# Fitting an antibody to BlaI

A histidine sits in a loop between a strand and a helix of BlaI, a transcriptional regulator from Mycobacterium tuberculosis, and both chains of our starting antibody Fv reach it. Every structure and outcome here is a model's prediction, not an experimental measurement.

Target: MAKLTRLGDLERAVMDHLWSRTEPQTVRQVHEALSARRDLAYTTVMTVLQRLAKKNLVLQIRDDRAHRYAPVHGRDELVAGLMVDALAQAEDSGSRQAALVHFVERVGADEADALRRALAELEAGHGNRPPAGAATET

Starting design: VH: QVQLVQSGAEVKKPGASVKVSCKAFGYTFTDYLIHWVRQAPGQGLEWVGWIWPKYNFTRYAQKFQGRVTMTRDTSISTAYMELSRLRSDDTAVYYCARQLGPTSNYWDSWGQGTMVTVSS VL: DIQMTQSPSSVSASVGDRVTIACQASQYNIFSLNWYQQRPGKAPQLLIYAARKLHSGVPSRFSGSGSGTDFTLTINSLQPEDFATYYCQQSRGMIFTFGGGTKLEIK

This is the structural model for those sequences.
Amino acid sequence: MAKLTRLGDLERAVMDHLWSRTEPQTVRQVHEALSARRDLAYTTVMTVLQRLAKKNLVLQIRDDRAHRYAPVHGRDELVAGLMVDALAQAEDSGSRQAALVHFVERVGADEADALRRALAELEAGHGNRPPAGAATET
Amino acid sequence: QVQLVQSGAEVKKPGASVKVSCKAFGYTFTDYLIHWVRQAPGQGLEWVGWIWPKYNFTRYAQKFQGRVTMTRDTSISTAYMELSRLRSDDTAVYYCARQLGPTSNYWDSWGQGTMVTVSS
Amino acid sequence: DIQMTQSPSSVSASVGDRVTIACQASQYNIFSLNWYQQRPGKAPQLLIYAARKLHSGVPSRFSGSGSGTDFTLTINSLQPEDFATYYCQQSRGMIFTFGGGTKLEIK
Repeated sequence: MAKLTRLGDLERAVMDHLWSRTEPQTVRQVHEALSARRDLAYTTVMTVLQRLAKKNLVLQIRDDRAHRYAPVHGRDELVAGLMVDALAQAEDSGSRQAALVHFVERVGADEADALRRALAELEAGHGNRPPAGAATET
Repeated sequence: QVQLVQSGAEVKKPGASVKVSCKAFGYTFTDYLIHWVRQAPGQGLEWVGWIWPKYNFTRYAQKFQGRVTMTRDTSISTAYMELSRLRSDDTAVYYCARQLGPTSNYWDSWGQGTMVTVSS
Repeated sequence: DIQMTQSPSSVSASVGDRVTIACQASQYNIFSLNWYQQRPGKAPQLLIYAARKLHSGVPSRFSGSGSGTDFTLTINSLQPEDFATYYCQQSRGMIFTFGGGTKLEIK
């Protein structure tokens, strides 16, 4: 069973930076961006990027001057994957439903409203909706 | 119009190599990754690998590691796939397809396919 | 690697029918599942991405659904041009896997 690993605080900060950029980033670029609010060694950032690459969360791209790093999943896709992998710890549908009930019981009203809105959007995008006026993704 | 145009059909003997080309039109070649996929007669689709032309960076399916090489020439917007030590079960149509960046994991344009026949 | 099991392998249907094609992934990955259509003698074409989003120009009679490991493609009111082979595709970490395909034939 393949399993996504939770992101540590620094790993999350690195990923947040990579997701904010359209181009693959060097260790220097990541270090400069994060050093505005953190006291970080260059080698610490390099080690984190290498660890994320081993986790298959970033691609390590050899460039002429330096390695570059790019995410392989969008932010929402990765977070959803972590949530789904956590649910996969339950061995059957009944256990997954029980885990979801416990999750909903522990989240705040804002998260419950976001879940409600997300479910409504998924249902609106499903083929049950009339075709008139629907936007097509590009 | 976005278009990927592939080289013509090839007939090869076992043990030979084949190099298929995929020329891009109607978009900035270096903005997209190029995938290669094959389809044996009457069979499904099988991913071979991809190249990221901007960085000349590749990844191959484990099955093809050691036999496949993907290259490109950015000056003519062309990607290449070379498969060596051909066997009869490499007989297939080979397709190229493009993908915008690694987080957009769907392929929105495909080449017309190149038939490669490996027979003794 | 994520394995994809697609069913049925073939189906016969008439123009106007509703058809459902299933795809089961060996691992959870609901946002990476795509559907492609391949007409006879042609290259595949993108139909649906991210499990349920229609690619530009795809008619609304096509829809995708599912989550976790179980996904479906539904075609409402089949048209003559819909008789083709359909493939699901999943990826994780830029490694790609296709289902075995479902051939949709005219009855």

Numbering runs sequentially along each chain, with no antibody scheme, making that histidine target His73. Initially, the heavy-chain loop CDR-H2 covers target Pro24, Leu59 and Ile61, CDR-H3 lies along target Pro71 to Gly74, and the light-chain loop CDR-L1 meets the helix.

Candidate 1 combines heavy-chain F57Y with light-chain L33V and R92L. Heavy-chain Phe57 rests on target Leu59, Gln60 and Ile61; light-chain Leu33 has no stable contact, and light-chain Arg92 grazes the target's N-terminus and His73. Built from the starting design, this variant is the stronger predicted binder and becomes the running best. The pose shifts, with the tyrosine against target Ile61 and the new leucine against target Asn56. No single swap can take the credit.

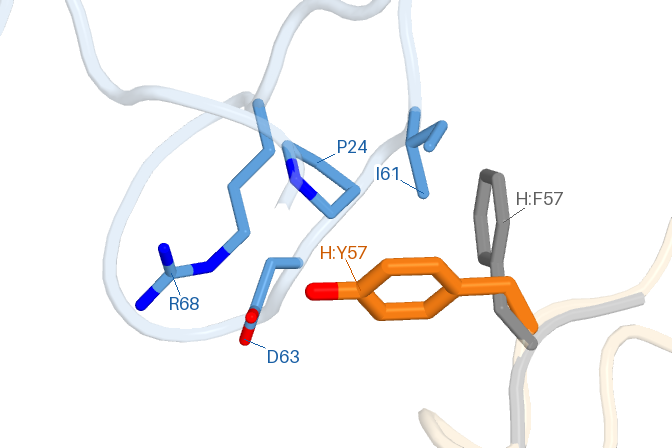
Heavy-chain F57Y near target Pro24, Ile61, Asp63 and Arg68, with the old binder overlaid on the new pose, the old side chain gray, the new orange and target residues blue. The close-ups each come from a single predicted structure, whose polar contacts are dashed; the discussion ignores those that don't recur across predictions.

Candidate 2 pairs heavy-chain S104K with light-chain S32G, replacing serines that lack lasting target contacts. Predicted binding rises slightly, and both swaps carry forward. Neither new residue engages BlaI, but the antibody shifts and light-chain Tyr28 gains a hydrogen bond to target Asp85, suggesting an indirect effect.

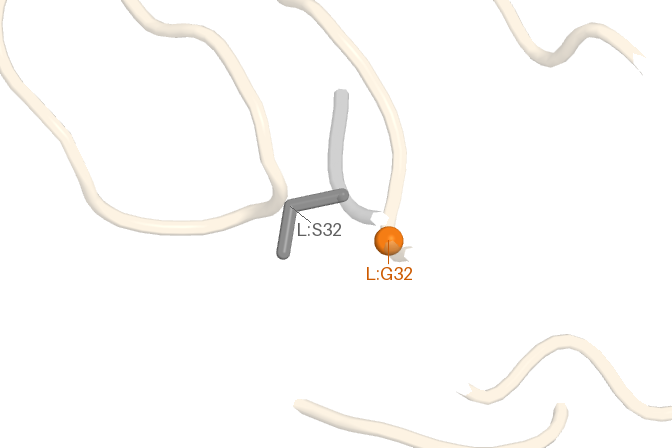
Light-chain S32G, with no target residue close enough to draw.

Candidate 3 makes heavy-chain Y57F and G101N plus light-chain I30L. The tyrosine touches target Pro24 and Ile61 and hydrogen-bonds to Asp63 and Arg68, the glycine has no regular partner, and the isoleucine meets target Leu4, Gly81 and Asp85. As modelled, it plausibly binds about the same, so the running best stays. The phenylalanine loses those hydrogen bonds, while the leucine reaches target His73 and Leu78. New polar contacts with target Glu23 may compensate.

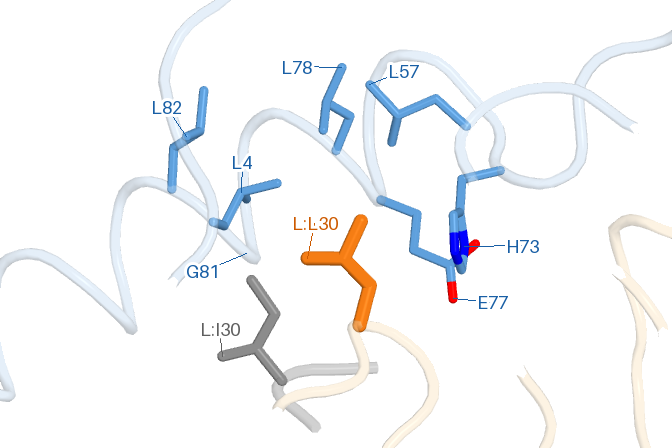
Light-chain I30L among target Leu4, His73, Leu78 and Gly81.

Candidate 4 joins heavy-chain W52E to light-chain F31S. The tryptophan lies against target Pro24 and Ile61, the phenylalanine against target Leu4, His73, Glu77 and Leu78. The prediction flags a possible large affinity loss. No reliable pose emerges, though a charged glutamate would probably suit the tryptophan's nonpolar patch poorly.

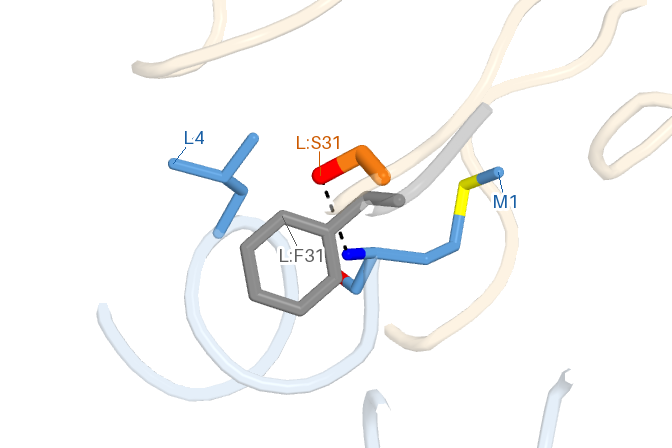
Light-chain F31S near target Met1 and Leu4, with the old binder overlaid on the new pose.

Candidate 5 carries heavy-chain Y57F and T103I. The tyrosine bonds to target Asp63 and Arg68, and the threonine follows target Pro71 to Gly74. Its computed binding parallels the running best, which stays. Isoleucine, branched like threonine, covers the same stretch, and phenylalanine leans on target Ile61 and Arg68, so shape may matter more than either hydroxyl.

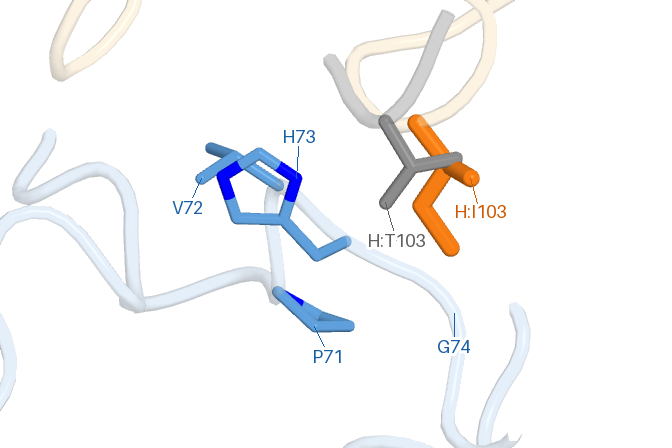
Heavy-chain T103I beside target Pro71, Val72, His73 and Gly74.

Candidate 6 brings heavy-chain P102W together with light-chain I30H and F31N. The proline touches target Val72, while the light-chain pair spans target Leu4 and the helix. Against the running best, it ranks far lower for predicted binding. Without a trustworthy pose, crowding by tryptophan and lost nonpolar packing are only guesses.

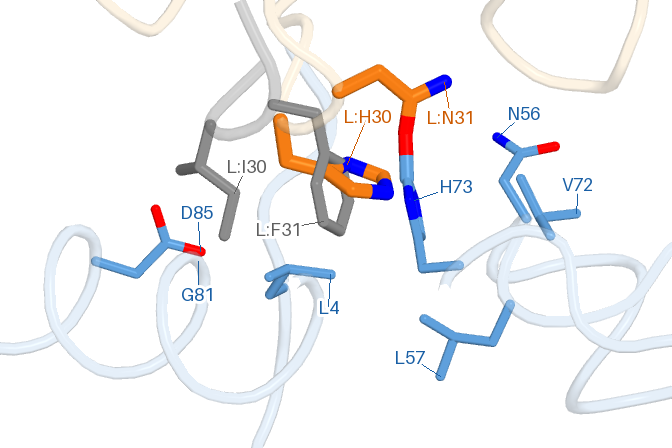
Light-chain F31N and I30H near target Leu4, His73, Gly81 and Asp85.

Candidate 7 is light-chain I30L alone, where isoleucine contacts target Leu4, Gly81 and Asp85. Built from the running best, it is predicted to bind neither more strongly nor more weakly, and is set aside. Leucine keeps those partners and adds target Val84, apparently an even trade between similar nonpolar side chains.

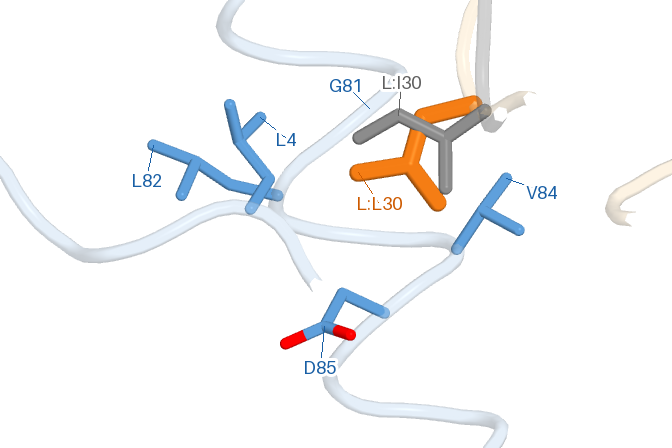
Light-chain I30L beside target Leu4, Gly81, Val84 and Asp85.

Candidate 8 isolates light-chain F31S, removing the ring that meets target Leu4, His73, Glu77 and Leu78. Modelled binding stays level, and the running best holds. Serine hydrogen-bonds to target His73 and Glu77, perhaps repaying the lost packing. This points toward heavy-chain W52E, or the combination, as the trouble in candidate 4.

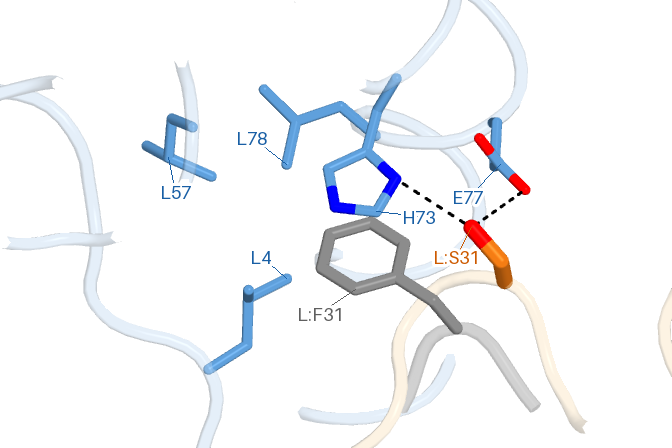
Light-chain F31S among target Leu4, Leu57, His73, Glu77 and Leu78.

Candidate 9 makes heavy-chain N56G, replacing a CDR-H2 asparagine with no persistent target contact. As modelled, it plausibly binds better, and it becomes the running best. Glycine has no partner either, but the pose adjusts: heavy-chain Trp52 reaches target Ala70, and light-chain Ile30 reaches target Leu82. Glycine allows backbone angles that strain most residues, which may help the loop settle.

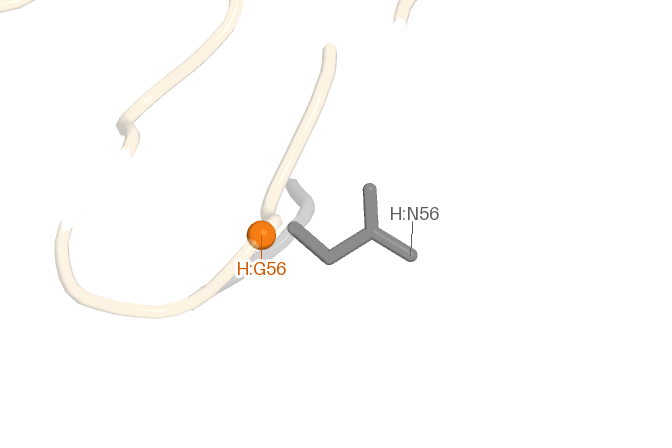
Heavy-chain N56G, with no target residue within drawing range.

Candidate 10 pairs heavy-chain Y55R with light-chain F31N. The tyrosine sits on target Pro24, and the phenylalanine among target Leu4, Leu57, His73, Glu77 and Leu78. A steep affinity loss is possible here, according to the prediction. The pose is too uncertain to read, but trading rings for polar groups may loosen both chains at once.

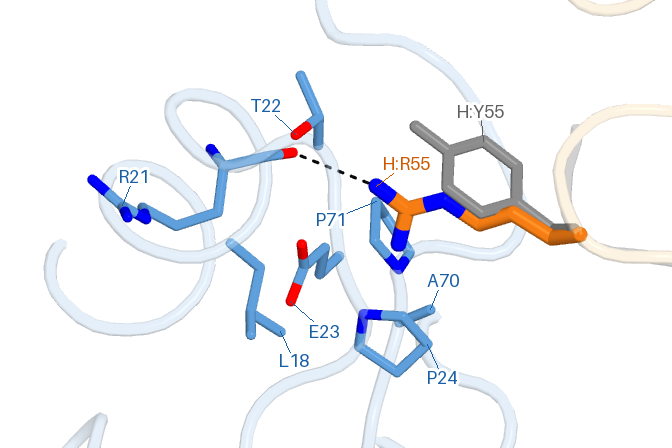
Heavy-chain Y55R near target Thr22, Glu23 and Pro24, with the old binder overlaid on the new pose.

Candidate 11 changes CDR-L1 with light-chain Q27W, I30T and F31T. The glutamine brushes target Met1, while the other two bridge target Leu4 and the helix. Its computed binding falls far below the running best. Tryptophan picks up target Ala2 and Leu4, but both threonines lose Leu4, and neither reaches target Leu78 or Leu82. Thinner nonpolar coverage is a likely contributor.

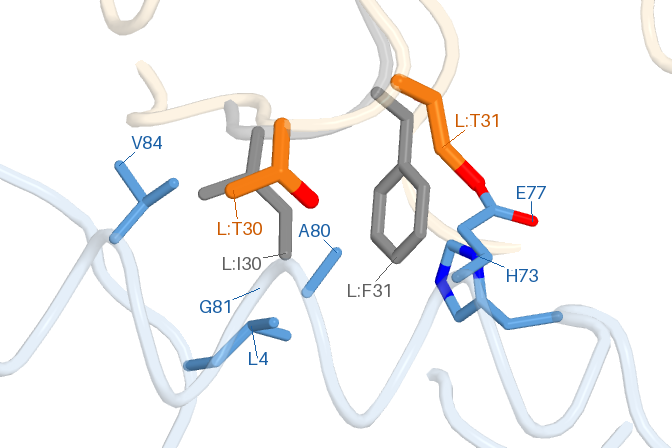
Light-chain I30T and F31T near target Leu4, Glu77, Gly81 and Val84, with the old binder overlaid on the new pose.

Candidate 12 is heavy-chain Y57F alone, deleting the hydroxyl from a tyrosine that bonds to target Asp63 and Arg68. It ranks about equally for predicted binding, leaving the running best unchanged. The ring still presses against target Ile61, Asp63 and Arg68, so the hydrogen bonds seem dispensable.

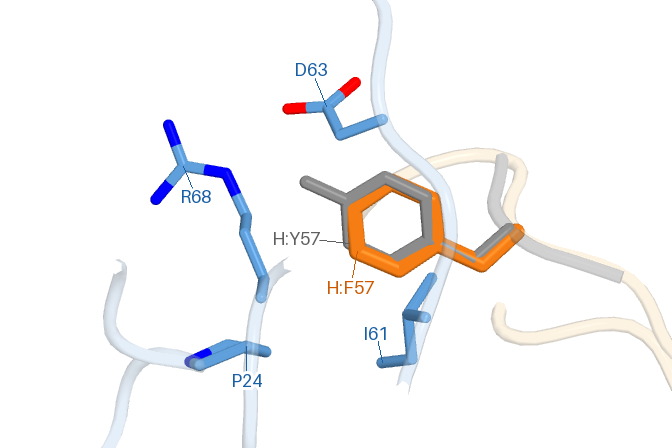
Heavy-chain Y57F beside target Pro24, Ile61, Asp63 and Arg68.

Candidate 13 combines heavy-chain Y55V and light-chain L92N, whose old residues touch target Pro24 and Asn56, respectively. Built from the running best, it is the weaker predicted binder. Both contacts survive, and the new asparagine even hydrogen-bonds to target Asn56. Smaller nonpolar surfaces may be responsible, or the lost bond from heavy-chain Arg59 to the target's Gln60 backbone.

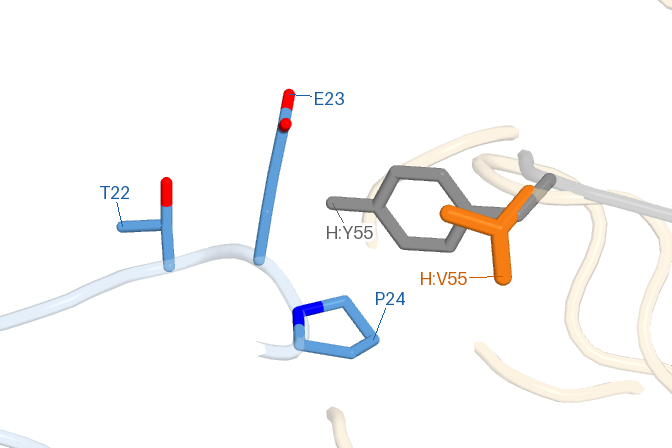
Heavy-chain Y55V beside target Thr22, Glu23 and Pro24.

Candidate 14 makes heavy-chain Y57M, where tyrosine spans target Pro24, Ile61, Asp63 and Arg68. Expected binding drops sharply. Methionine keeps only target Ile61. Since phenylalanine is tolerated, this surface probably needs a broad, rigid ring that a flexible side chain cannot imitate.

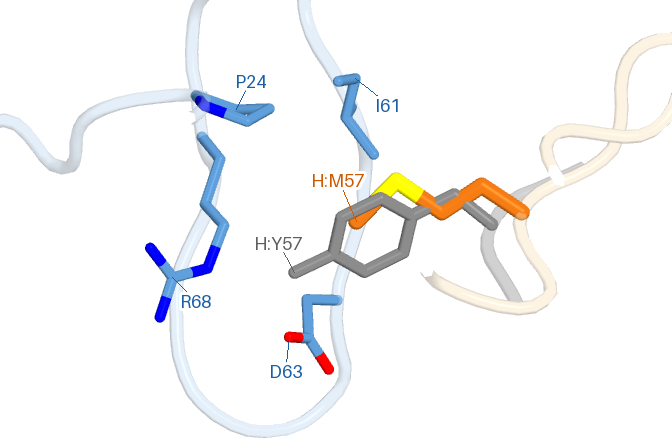
Heavy-chain Y57M near target Pro24, Ile61, Asp63 and Arg68.

Candidate 15 carries light-chain F31S, G93Q and M94W. The phenylalanine nestles by target His73, the glycine skims target Asn56 and Leu59, and the methionine covers target Leu59 and Val72. In the model, it plausibly binds worse. Serine and glutamine both add hydrogen bonds, but tryptophan misses target Val72. Because F31S alone is neutral in an earlier design, suspicion falls on the two CDR-L3 swaps.

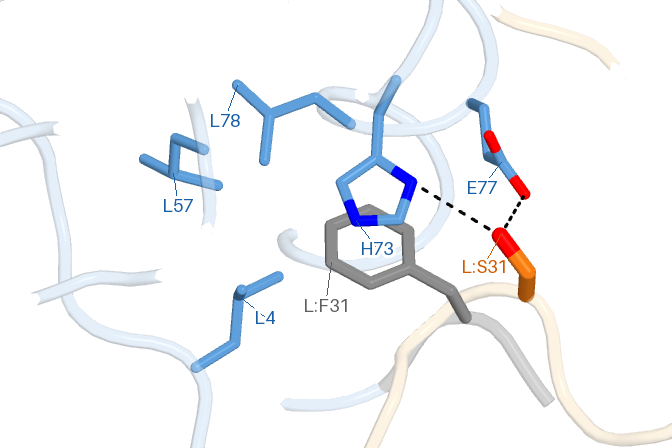
Light-chain F31S near target Leu4, Leu57, His73, Glu77 and Leu78.

Candidate 16 pairs heavy-chain Y57F and W107F. The tyrosine bonds to target Asp63 and Arg68, while the tryptophan has no sustained target contact. Its predicted binding underperforms the running best. Heavy-chain Phe57 has the same partners as in candidate 12, which implicates W107F. The contacts do not explain why; the tryptophan may support CDR-H3 from within.

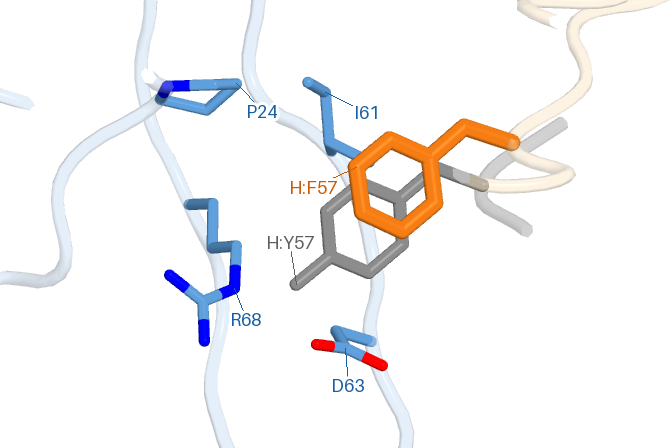
Heavy-chain Y57F among target Pro24, Ile61, Asp63 and Arg68.

Candidate 17 makes light-chain I30Y, where isoleucine fits against target Leu4, Gly81, Leu82 and Asp85. Compared with the running best, it ranks lower for computed binding. Tyrosine hydrogen-bonds to target Gly81 and Asp85 but misses Leu82, and light-chain Tyr28 loses its hold on target Asp85. The larger ring seems to gain bonds at its neighbor's expense.

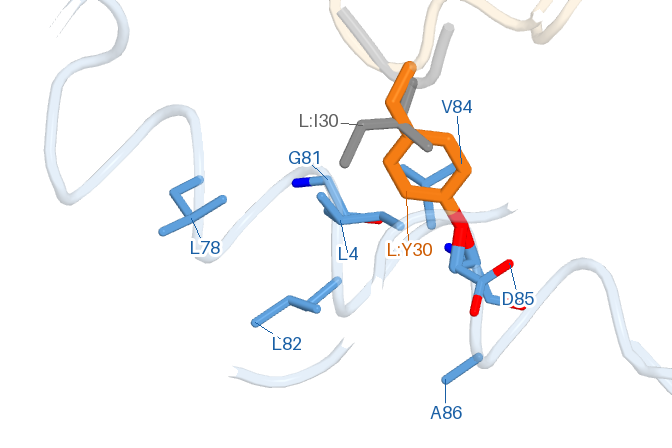
Light-chain I30Y beside target Leu4, Gly81, Leu82 and Asp85.

The overall best is candidate 9, carrying heavy-chain N56G, F57Y and S104K with light-chain S32G, L33V and R92L. It is predicted to bind far better than the start, with moderate confidence in its interface.

Final design: VH: QVQLVQSGAEVKKPGASVKVSCKAFGYTFTDYLIHWVRQAPGQGLEWVGWIWPKYGYTRYAQKFQGRVTMTRDTSISTAYMELSRLRSDDTAVYYCARQLGPTKNYWDSWGQGTMVTVSS VL: DIQMTQSPSSVSASVGDRVTIACQASQYNIFGVNWYQQRPGKAPQLLIYAARKLHSGVPSRFSGSGSGTDFTLTINSLQPEDFATYYCQQSLGMIFTFGGGTKLEIK

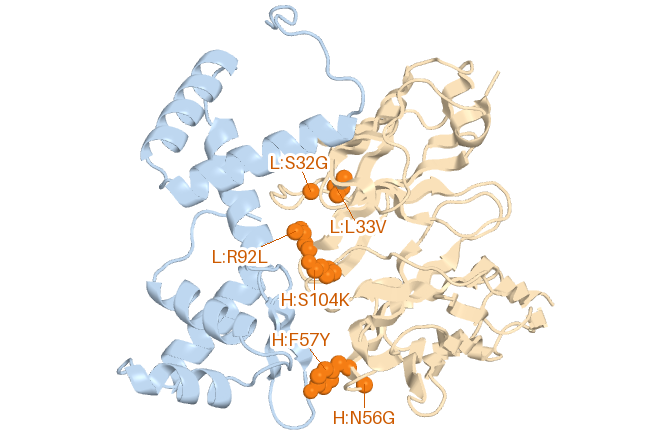
The whole final complex, with the target pale blue, the binder pale orange and side chains that differ from the start as orange spheres.

What does BlaI want from a binder? The predictions favor aromatic rings over target Pro24, Leu59 and Ile61, supplied by heavy-chain Trp50, Trp52, Tyr55 and either tyrosine or phenylalanine at 57, with glycine at 56. Heavy-chain position 103 follows the His73 loop with threonine or isoleucine. On the light chain, they favor Tyr28 against target Asp85, isoleucine or leucine at 30, and phenylalanine or serine at 31. Nonpolar light-chain Leu92 and Met94 complete the interface, though neither is tested alone.

The predictions disfavor methionine at heavy-chain 57 and tyrosine at light-chain 30. Combined swaps also caution against charges at heavy-chain 52 and 55, shrinking heavy-chain Trp107, enlarging light-chain 93 and 94, and making light-chain 30 and 31 polar together. On this surface, well-fitted packing appears to count for more than extra hydrogen bonds.